Biochemist: The target is a HicA-family addiction module toxin from Candidatus Thiodiazotropha endoloripes, possibly a single domain of it: MDYDELVARLEQSGNNTRCNDLKAWLEDAGFNLKQGKGNHFVITHPQIDGFTTGSFDCGHGTNKPVKKPYITKILNHIVKRYEEEIRNYLESKK

The starting binder is a nanobody: QVQLQESGGGLVQPGGSLRLSCAASGTPLSRYETGWYRQAPGKERELVASIFADGGTFYAESVEGRFTISRDNVKNTLYLQMNSLKPEDTAMYYCRDGFHGSWGQGTQVTVSS

A model of the two together, with the target as the first chain:
Amino acid sequence: MDYDELVARLEQSGNNTRCNDLKAWLEDAGFNLKQGKGNHFVITHPQIDGFTTGSFDCGHGTNKPVKKPYITKILNHIVKRYEEEIRNYLESKK
Amino acid sequence: QVQLQESGGGLVQPGGSLRLSCAASGTPLSRYETGWYRQAPGKERELVASIFADGGTFYAESVEGRFTISRDNVKNTLYLQMNSLKPEDTAMYYCRDGFHGSWGQGTQVTVSS
């Protein structure tokens, strides 16, 4: 998956982004996910210096949708904020 | 142990303003994304606003331009300034620590004429 594909998936998924899909997309882009209490997840990236962590909740139950405000937040404040770093990571693993 | 105490809720007329506070202990609010959430009767809890460790902010579309999140790192306190309040802003408001995902007890905001 390349950077433009990641952005397209997040922009197009609406309220249909499943928790496991979001986790897989973020992990492919080099993020680590730490689970907090319940369905709370903290986003870190070990290859980005000074990375500002974000978070999201999965819905109740197994593999429920992630609500759109979390998707918008992750897109705008994590994925787009670190575009160059993510592009570099994805190129380096080729 | 994380403790979060919300305050500042109340009854206000449409167009009015309130300022919510969340005093935190057991976790530094400055190290992780933290934010305000709300839950209206019969609805699921939803993200309202977040502030990141570097000071960047995110707002839900329904409140952008009307609400302002801020943080006082010395007092370890999170704030939500709510202006131009609407009846649809009526909800229990919660702060949440970003590392563990712990919740406060909430403070009620009611916007009604």

Where do they meet?

Structural biologist: Binder CDR2 lies against a target helix bearing K73 and H77, CDR1 meets the strand at G54 and S55, and CDR3 reaches K34, K37 and H40. Framework residues also contribute. Numbering runs sequentially along each chain, without an antibody scheme. However plausible, these structures and all the binding effects are computed, not measured.

Biochemist: How is R96N, in CDR3, predicted to fare against the starting design?

Structural biologist: Better, so it becomes the baseline. Asparagine keeps the hydrogen bond to target H40 but gives up arginine's packing there and its salt bridge to D57. Binder Y37 gains contacts with target H40 and S55, while binder E44 and R45 leave target K67. The shorter side chain may let the nanobody settle more closely.

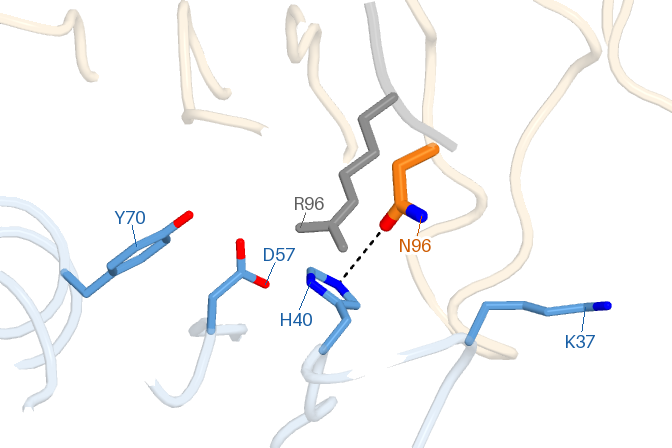
R96N near target K37, H40, D57 and Y70, with the old side chain gray, the new one orange and target residues blue. Dashes in these pictures mark polar contacts in a single prediction; the text follows the consensus of the predictions, so the two can differ.

Biochemist: Does F99Y, also in CDR3, enhance predicted binding?

Structural biologist: Yes, and it joins R96N in the baseline. Phenylalanine only grazes target K34 and V42, whereas tyrosine hydrogen-bonds to K34 through its own backbone. The added hydroxyl doesn't make that bond, so its benefit may be indirect, perhaps suiting a partly exposed position.

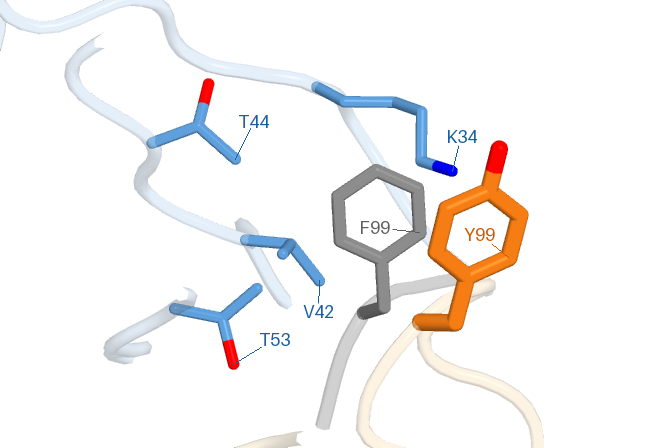
F99Y with target K34, V42, T44 and T53.

Biochemist: Is D54V, in CDR2, predicted to strengthen or weaken binding?

Structural biologist: To weaken it. Aspartate forms a salt bridge with target R81. Valine can rest against that arginine but cannot balance its charge, which probably explains the loss.

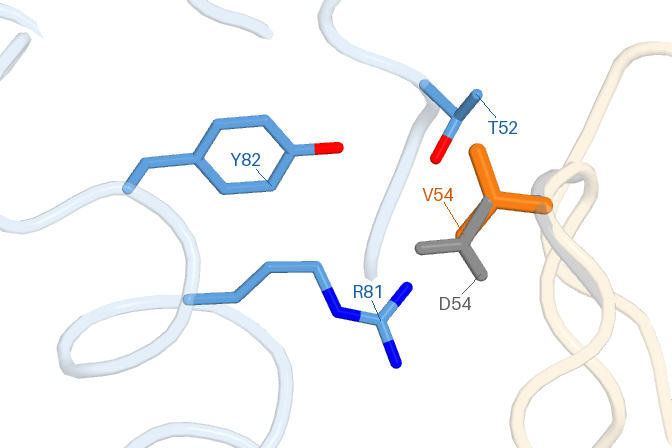
D54V with target T52, R81 and Y82.

Biochemist: What would you predict for target engagement with F52N, in the same loop?

Structural biologist: Probably much weaker engagement. The phenylalanine ring lies against K73, H77 and I78 on the target helix, while asparagine reaches only T52. A small amide seems a poor substitute for that broad nonpolar surface.

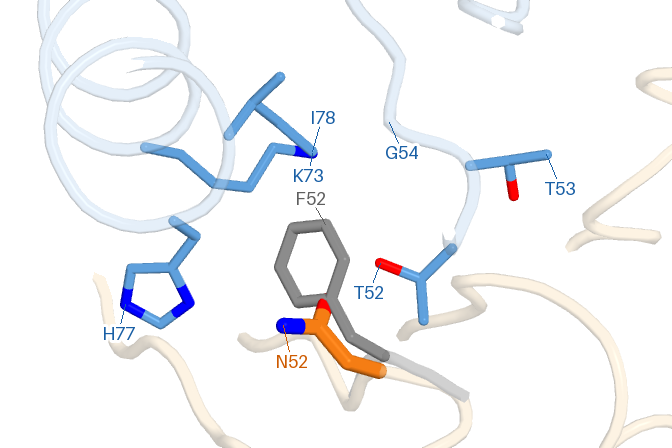
F52N with target T52, K73, H77 and I78.

Biochemist: How does G98D, in CDR3, compare with the baseline?

Structural biologist: It is predicted to fare far worse. Glycine just brushes target V42 and T53. Aspartate presses on V42 and hydrogen-bonds to T53 and S55, but binder Y32 and E33 lose their packing against target T53 and G54, respectively. Accommodating a side chain here may disturb the neighboring interface.

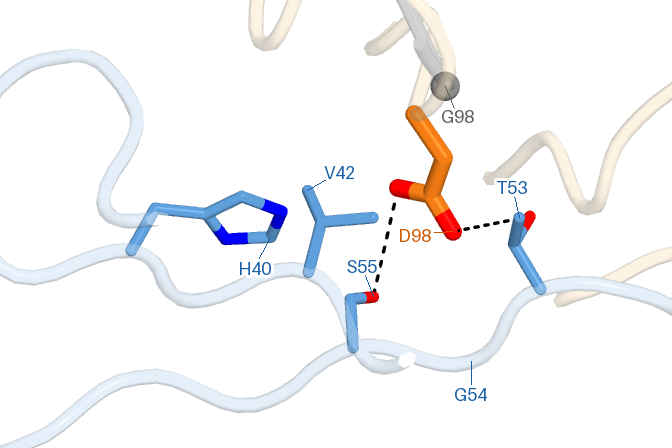
G98D with target H40, V42, T53 and S55.

Biochemist: Would E33K, in CDR1, enhance binding?

Structural biologist: No, predicted binding falls sharply, and the nanobody cannot be placed reliably. Glutamate lies over target G54, hydrogen-bonds to the backbone and side chain of S55, and pairs with K73. Lysine cannot accept those hydrogen bonds and would presumably repel K73.

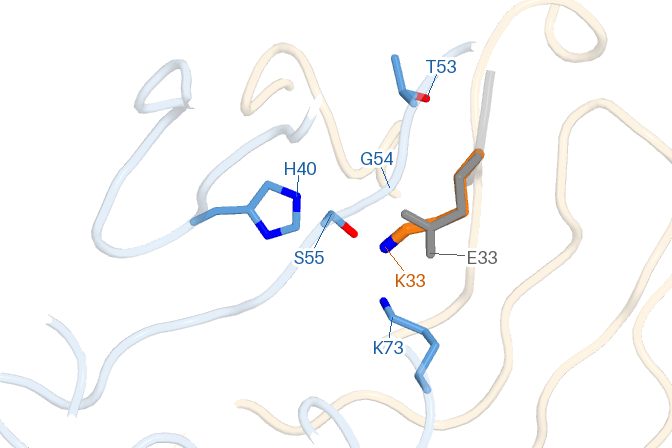
E33K laid onto the baseline's pose, with target G54, S55 and K73.

Biochemist: Should H100D, in CDR3, strengthen or weaken binding?

Structural biologist: Neither; predicted binding stays about the same, and the baseline keeps histidine. It skims target K34, G36, K37 and V42, and aspartate skims just G36 and V42, so the position seems peripheral. Binder R31 loses its backbone hydrogen bond to target T52 and F52 loses target I78, while both E33 and F52 of the binder gain contact with T52. Such small shifts need not carry a net cost.

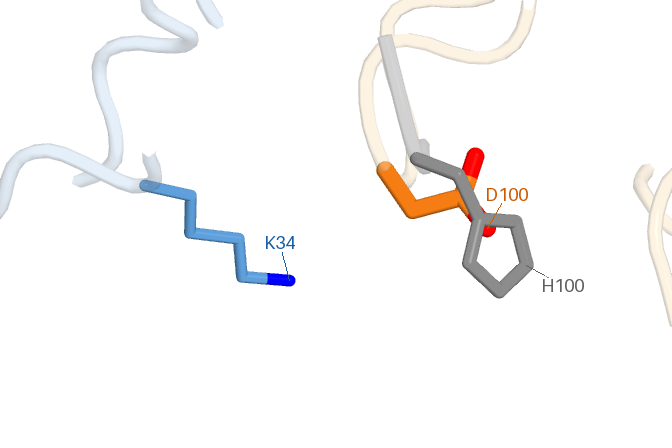
H100D beside target K34.

Biochemist: What is the likely consequence of F52R?

Structural biologist: Probably much weaker engagement, with no dependable model of the complex. Arginine would bring positive charge close to target K73, where the ring normally sits. Taken with asparagine, this suggests that the helix favors a nonpolar partner here.

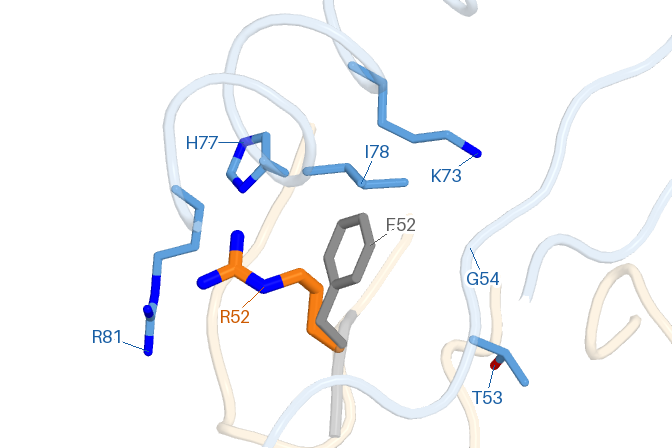
F52R laid onto the baseline's pose, with target K73, H77, I78 and R81.

Biochemist: How does F58Y, in CDR2, fare against the baseline?

Structural biologist: Far worse, in the prediction. Phenylalanine nestles among target P69, T72, K73 and H77, but tyrosine keeps only P69. Binder Y99 also loses its bond to target K34. There may be no room or partner for the hydroxyl, so the very replacement that helps at position 99 is costly here.

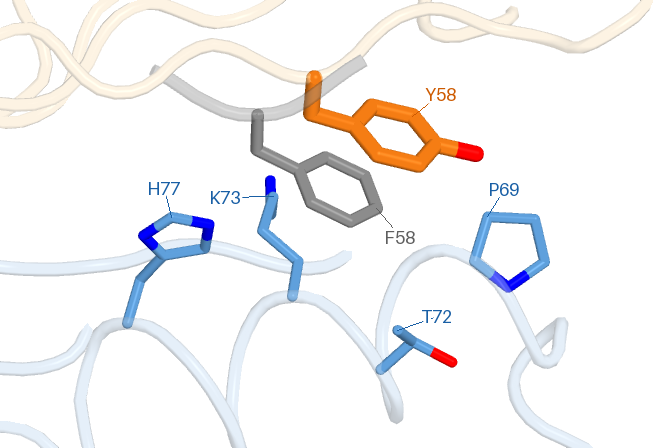
F58Y with target P69, T72, K73 and H77.

Biochemist: Does G98N improve predicted binding?

Structural biologist: No, it reduces it greatly. Asparagine adds hydrogen bonds to target H40 and S55 that glycine lacks, but binder G101 loses its backbone pairing with target K37. Since asparagine is neutral, charge alone is unlikely to explain the aspartate result.

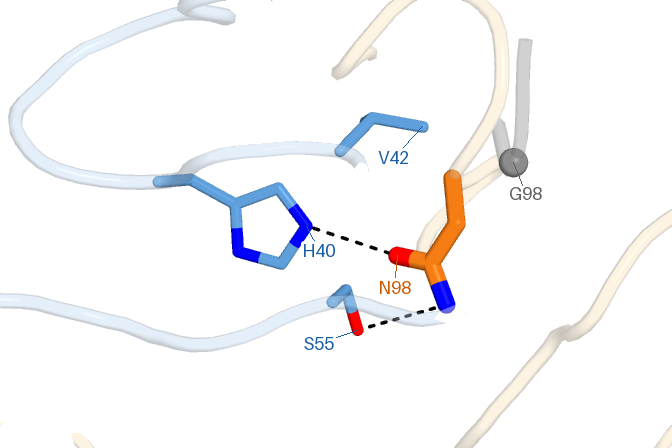
G98N with target H40, V42 and S55.

Biochemist: Is Y99W expected to strengthen or weaken binding?

Structural biologist: To weaken it. Tryptophan retains the backbone hydrogen bond to target K34 and spreads over K34, V42 and T44. However, binder Y32 and E33 both lose contact with target T53. The larger ring may gain its local fit at the expense of CDR1.

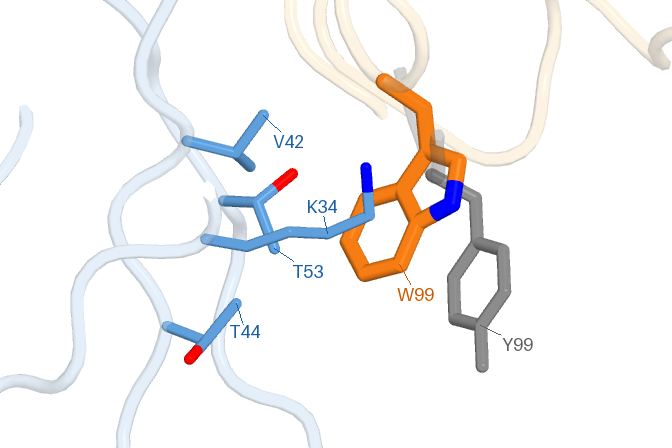
Y99W with target K34, V42, T44 and T53.

Biochemist: What do you predict for E33G?

Structural biologist: Probably far weaker engagement, and the binding orientation becomes uncertain. Glycine removes the carboxylate that links target S55 and K73 without introducing an opposing charge. Glutamate therefore seems valuable in itself, beyond any repulsion that lysine causes.

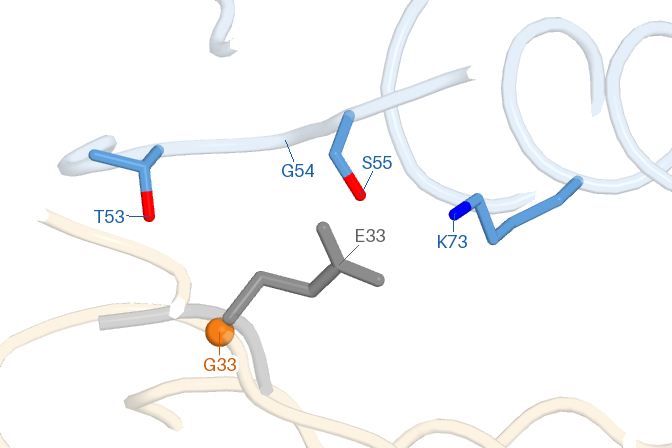
E33G laid onto the baseline's pose, with target T53, G54, S55 and K73.

Biochemist: How does G98T compare with the baseline?

Structural biologist: It is predicted to do far worse. Threonine leans on target S55, which glycine doesn't reach, and the backbone bond from binder G101 to target K37 is again missing. Even a small side chain may crowd this spot, or the loop may need a bend that glycine adopts most easily.

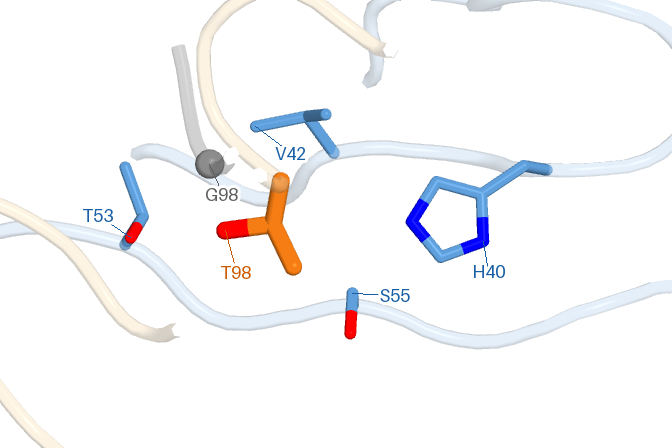
G98T with target H40, V42, T53 and S55.

Biochemist: Would G98R enhance binding?

Structural biologist: No, it is predicted to reduce it severely. Unlike glycine, arginine hydrogen-bonds to target H40 and S55 and forms a salt bridge with D57. Yet binder Y32 and E33 let go of target T53. Attractive new contacts apparently don't repay the disturbance of fitting the side chain in.

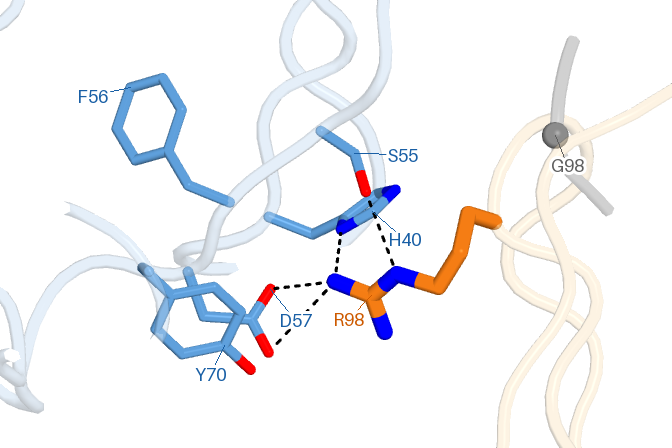
G98R with target H40, S55, D57 and Y70.

Biochemist: Is G101D, further along CDR3, predicted to strengthen or weaken binding?

Structural biologist: To weaken it. Glycine bonds backbone to backbone with target K37. Aspartate instead uses its side chain to reach that backbone and rests against G36, while binder N96 loses its hydrogen bond to target H40. This suggests a less favorable seating of the loop.

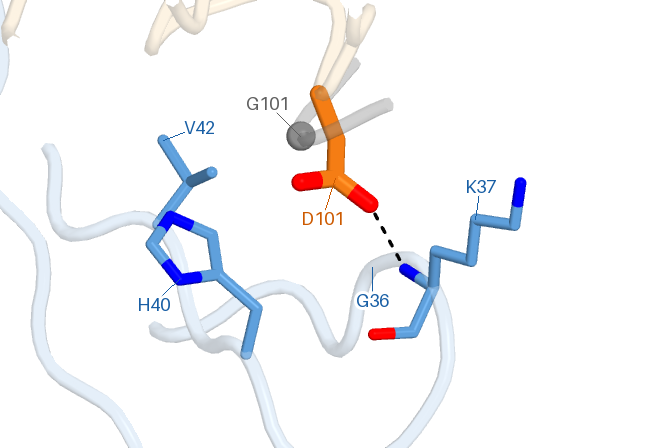
G101D with target G36, K37, H40 and V42.

Biochemist: What is the expected effect of E33L on engagement?

Structural biologist: Probably much weaker engagement, again without a trustworthy binding arrangement. Leucine is roughly glutamate's size but can neither hydrogen-bond to target S55 nor pair with K73. Filling the space appears insufficient without the carboxylate.

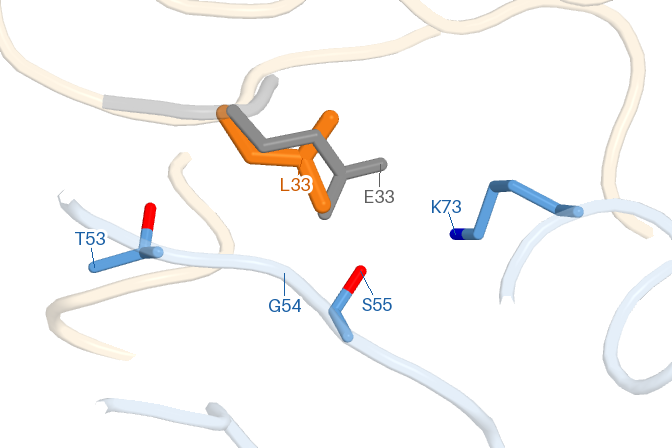
E33L laid onto the baseline's pose, with target T53, G54, S55 and K73.

Biochemist: How does Y32N, in CDR1, fare against the baseline?

Structural biologist: Far worse, by prediction. Tyrosine rests against target T53. Asparagine stays in touch and adds hydrogen bonds to its backbone and side chain, while binder T57 loses its bond to target H77. The contacts don't readily explain so large a drop, though the ring may help support the loop.

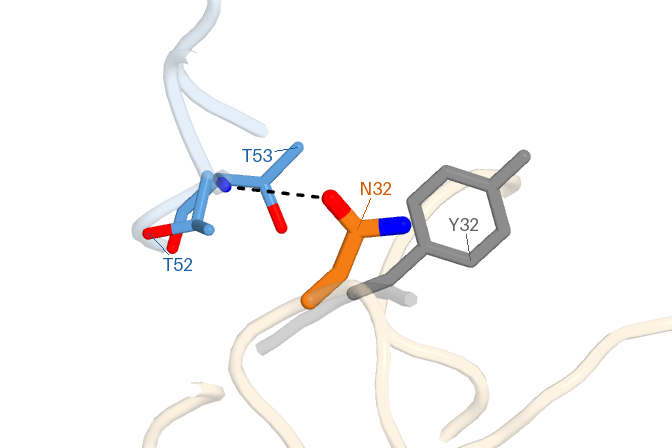
Y32N with target T52 and T53.

Biochemist: Does G98F enhance predicted binding?

Structural biologist: No, it reduces it drastically, and no convincing placement emerges. A bulky ring must fit where glycine sits beside target V42 and T53. With acidic, basic, polar and aromatic replacements all faring poorly, limited space or backbone geometry is the likeliest explanation.

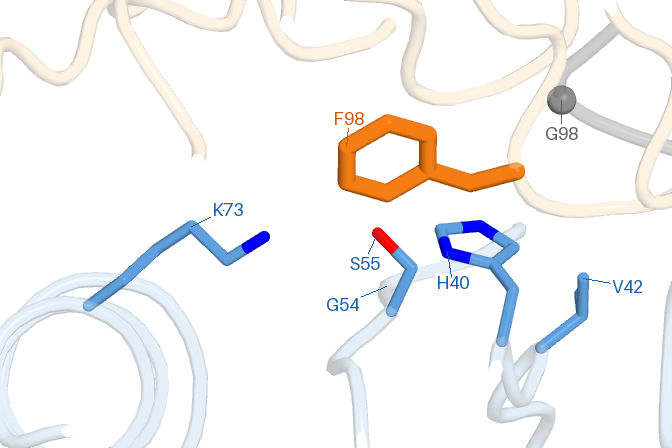
G98F laid onto the baseline's pose, with target H40, V42, G54, S55 and K73.

Biochemist: Which candidate is best overall?

Structural biologist: R96N+F99Y, which is predicted to bind far better than the starting design and has a confidently modelled interface. Its sequence is: QVQLQESGGGLVQPGGSLRLSCAASGTPLSRYETGWYRQAPGKERELVASIFADGGTFYAESVEGRFTISRDNVKNTLYLQMNSLKPEDTAMYYCNDGYHGSWGQGTQVTVSS

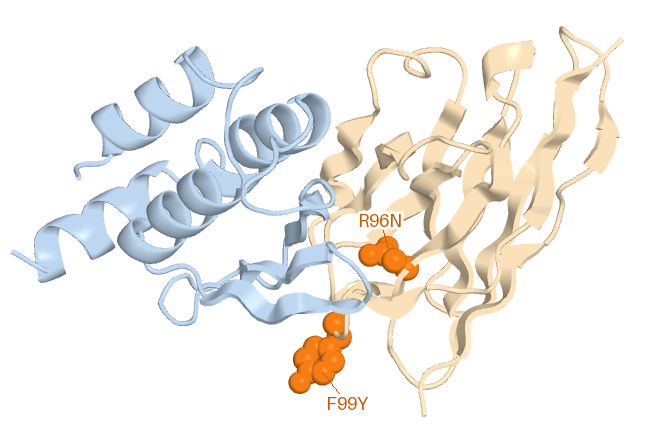
The whole final complex, with the target pale blue, the binder pale orange and the side chains that differ from the start as orange spheres.

Biochemist: What does this target want from a binder?

Structural biologist: The predictions favor a carboxylate at binder position 33 to join target S55 and K73, with phenylalanines at 52 and 58 against the helix around K73 and H77. They also favor aspartate at 54, opposite target R81, and tyrosine at 32, over target T53. Framework Y37 and L47 cover target Y70, although no candidate tests them.

In the binder's CDR3, they favor asparagine over arginine at 96, beside target H40, tyrosine at 99, and glycine at 98 and 101. Position 100 accepts histidine or aspartate about equally.

They argue against removing the acids at 33 and 54, adding polarity at 52 or 58, enlarging the ring at 99, or filling either glycine position. Extra contacts at one residue often accompany weaker predicted binding, so a replacement is best judged by how the whole interface fits.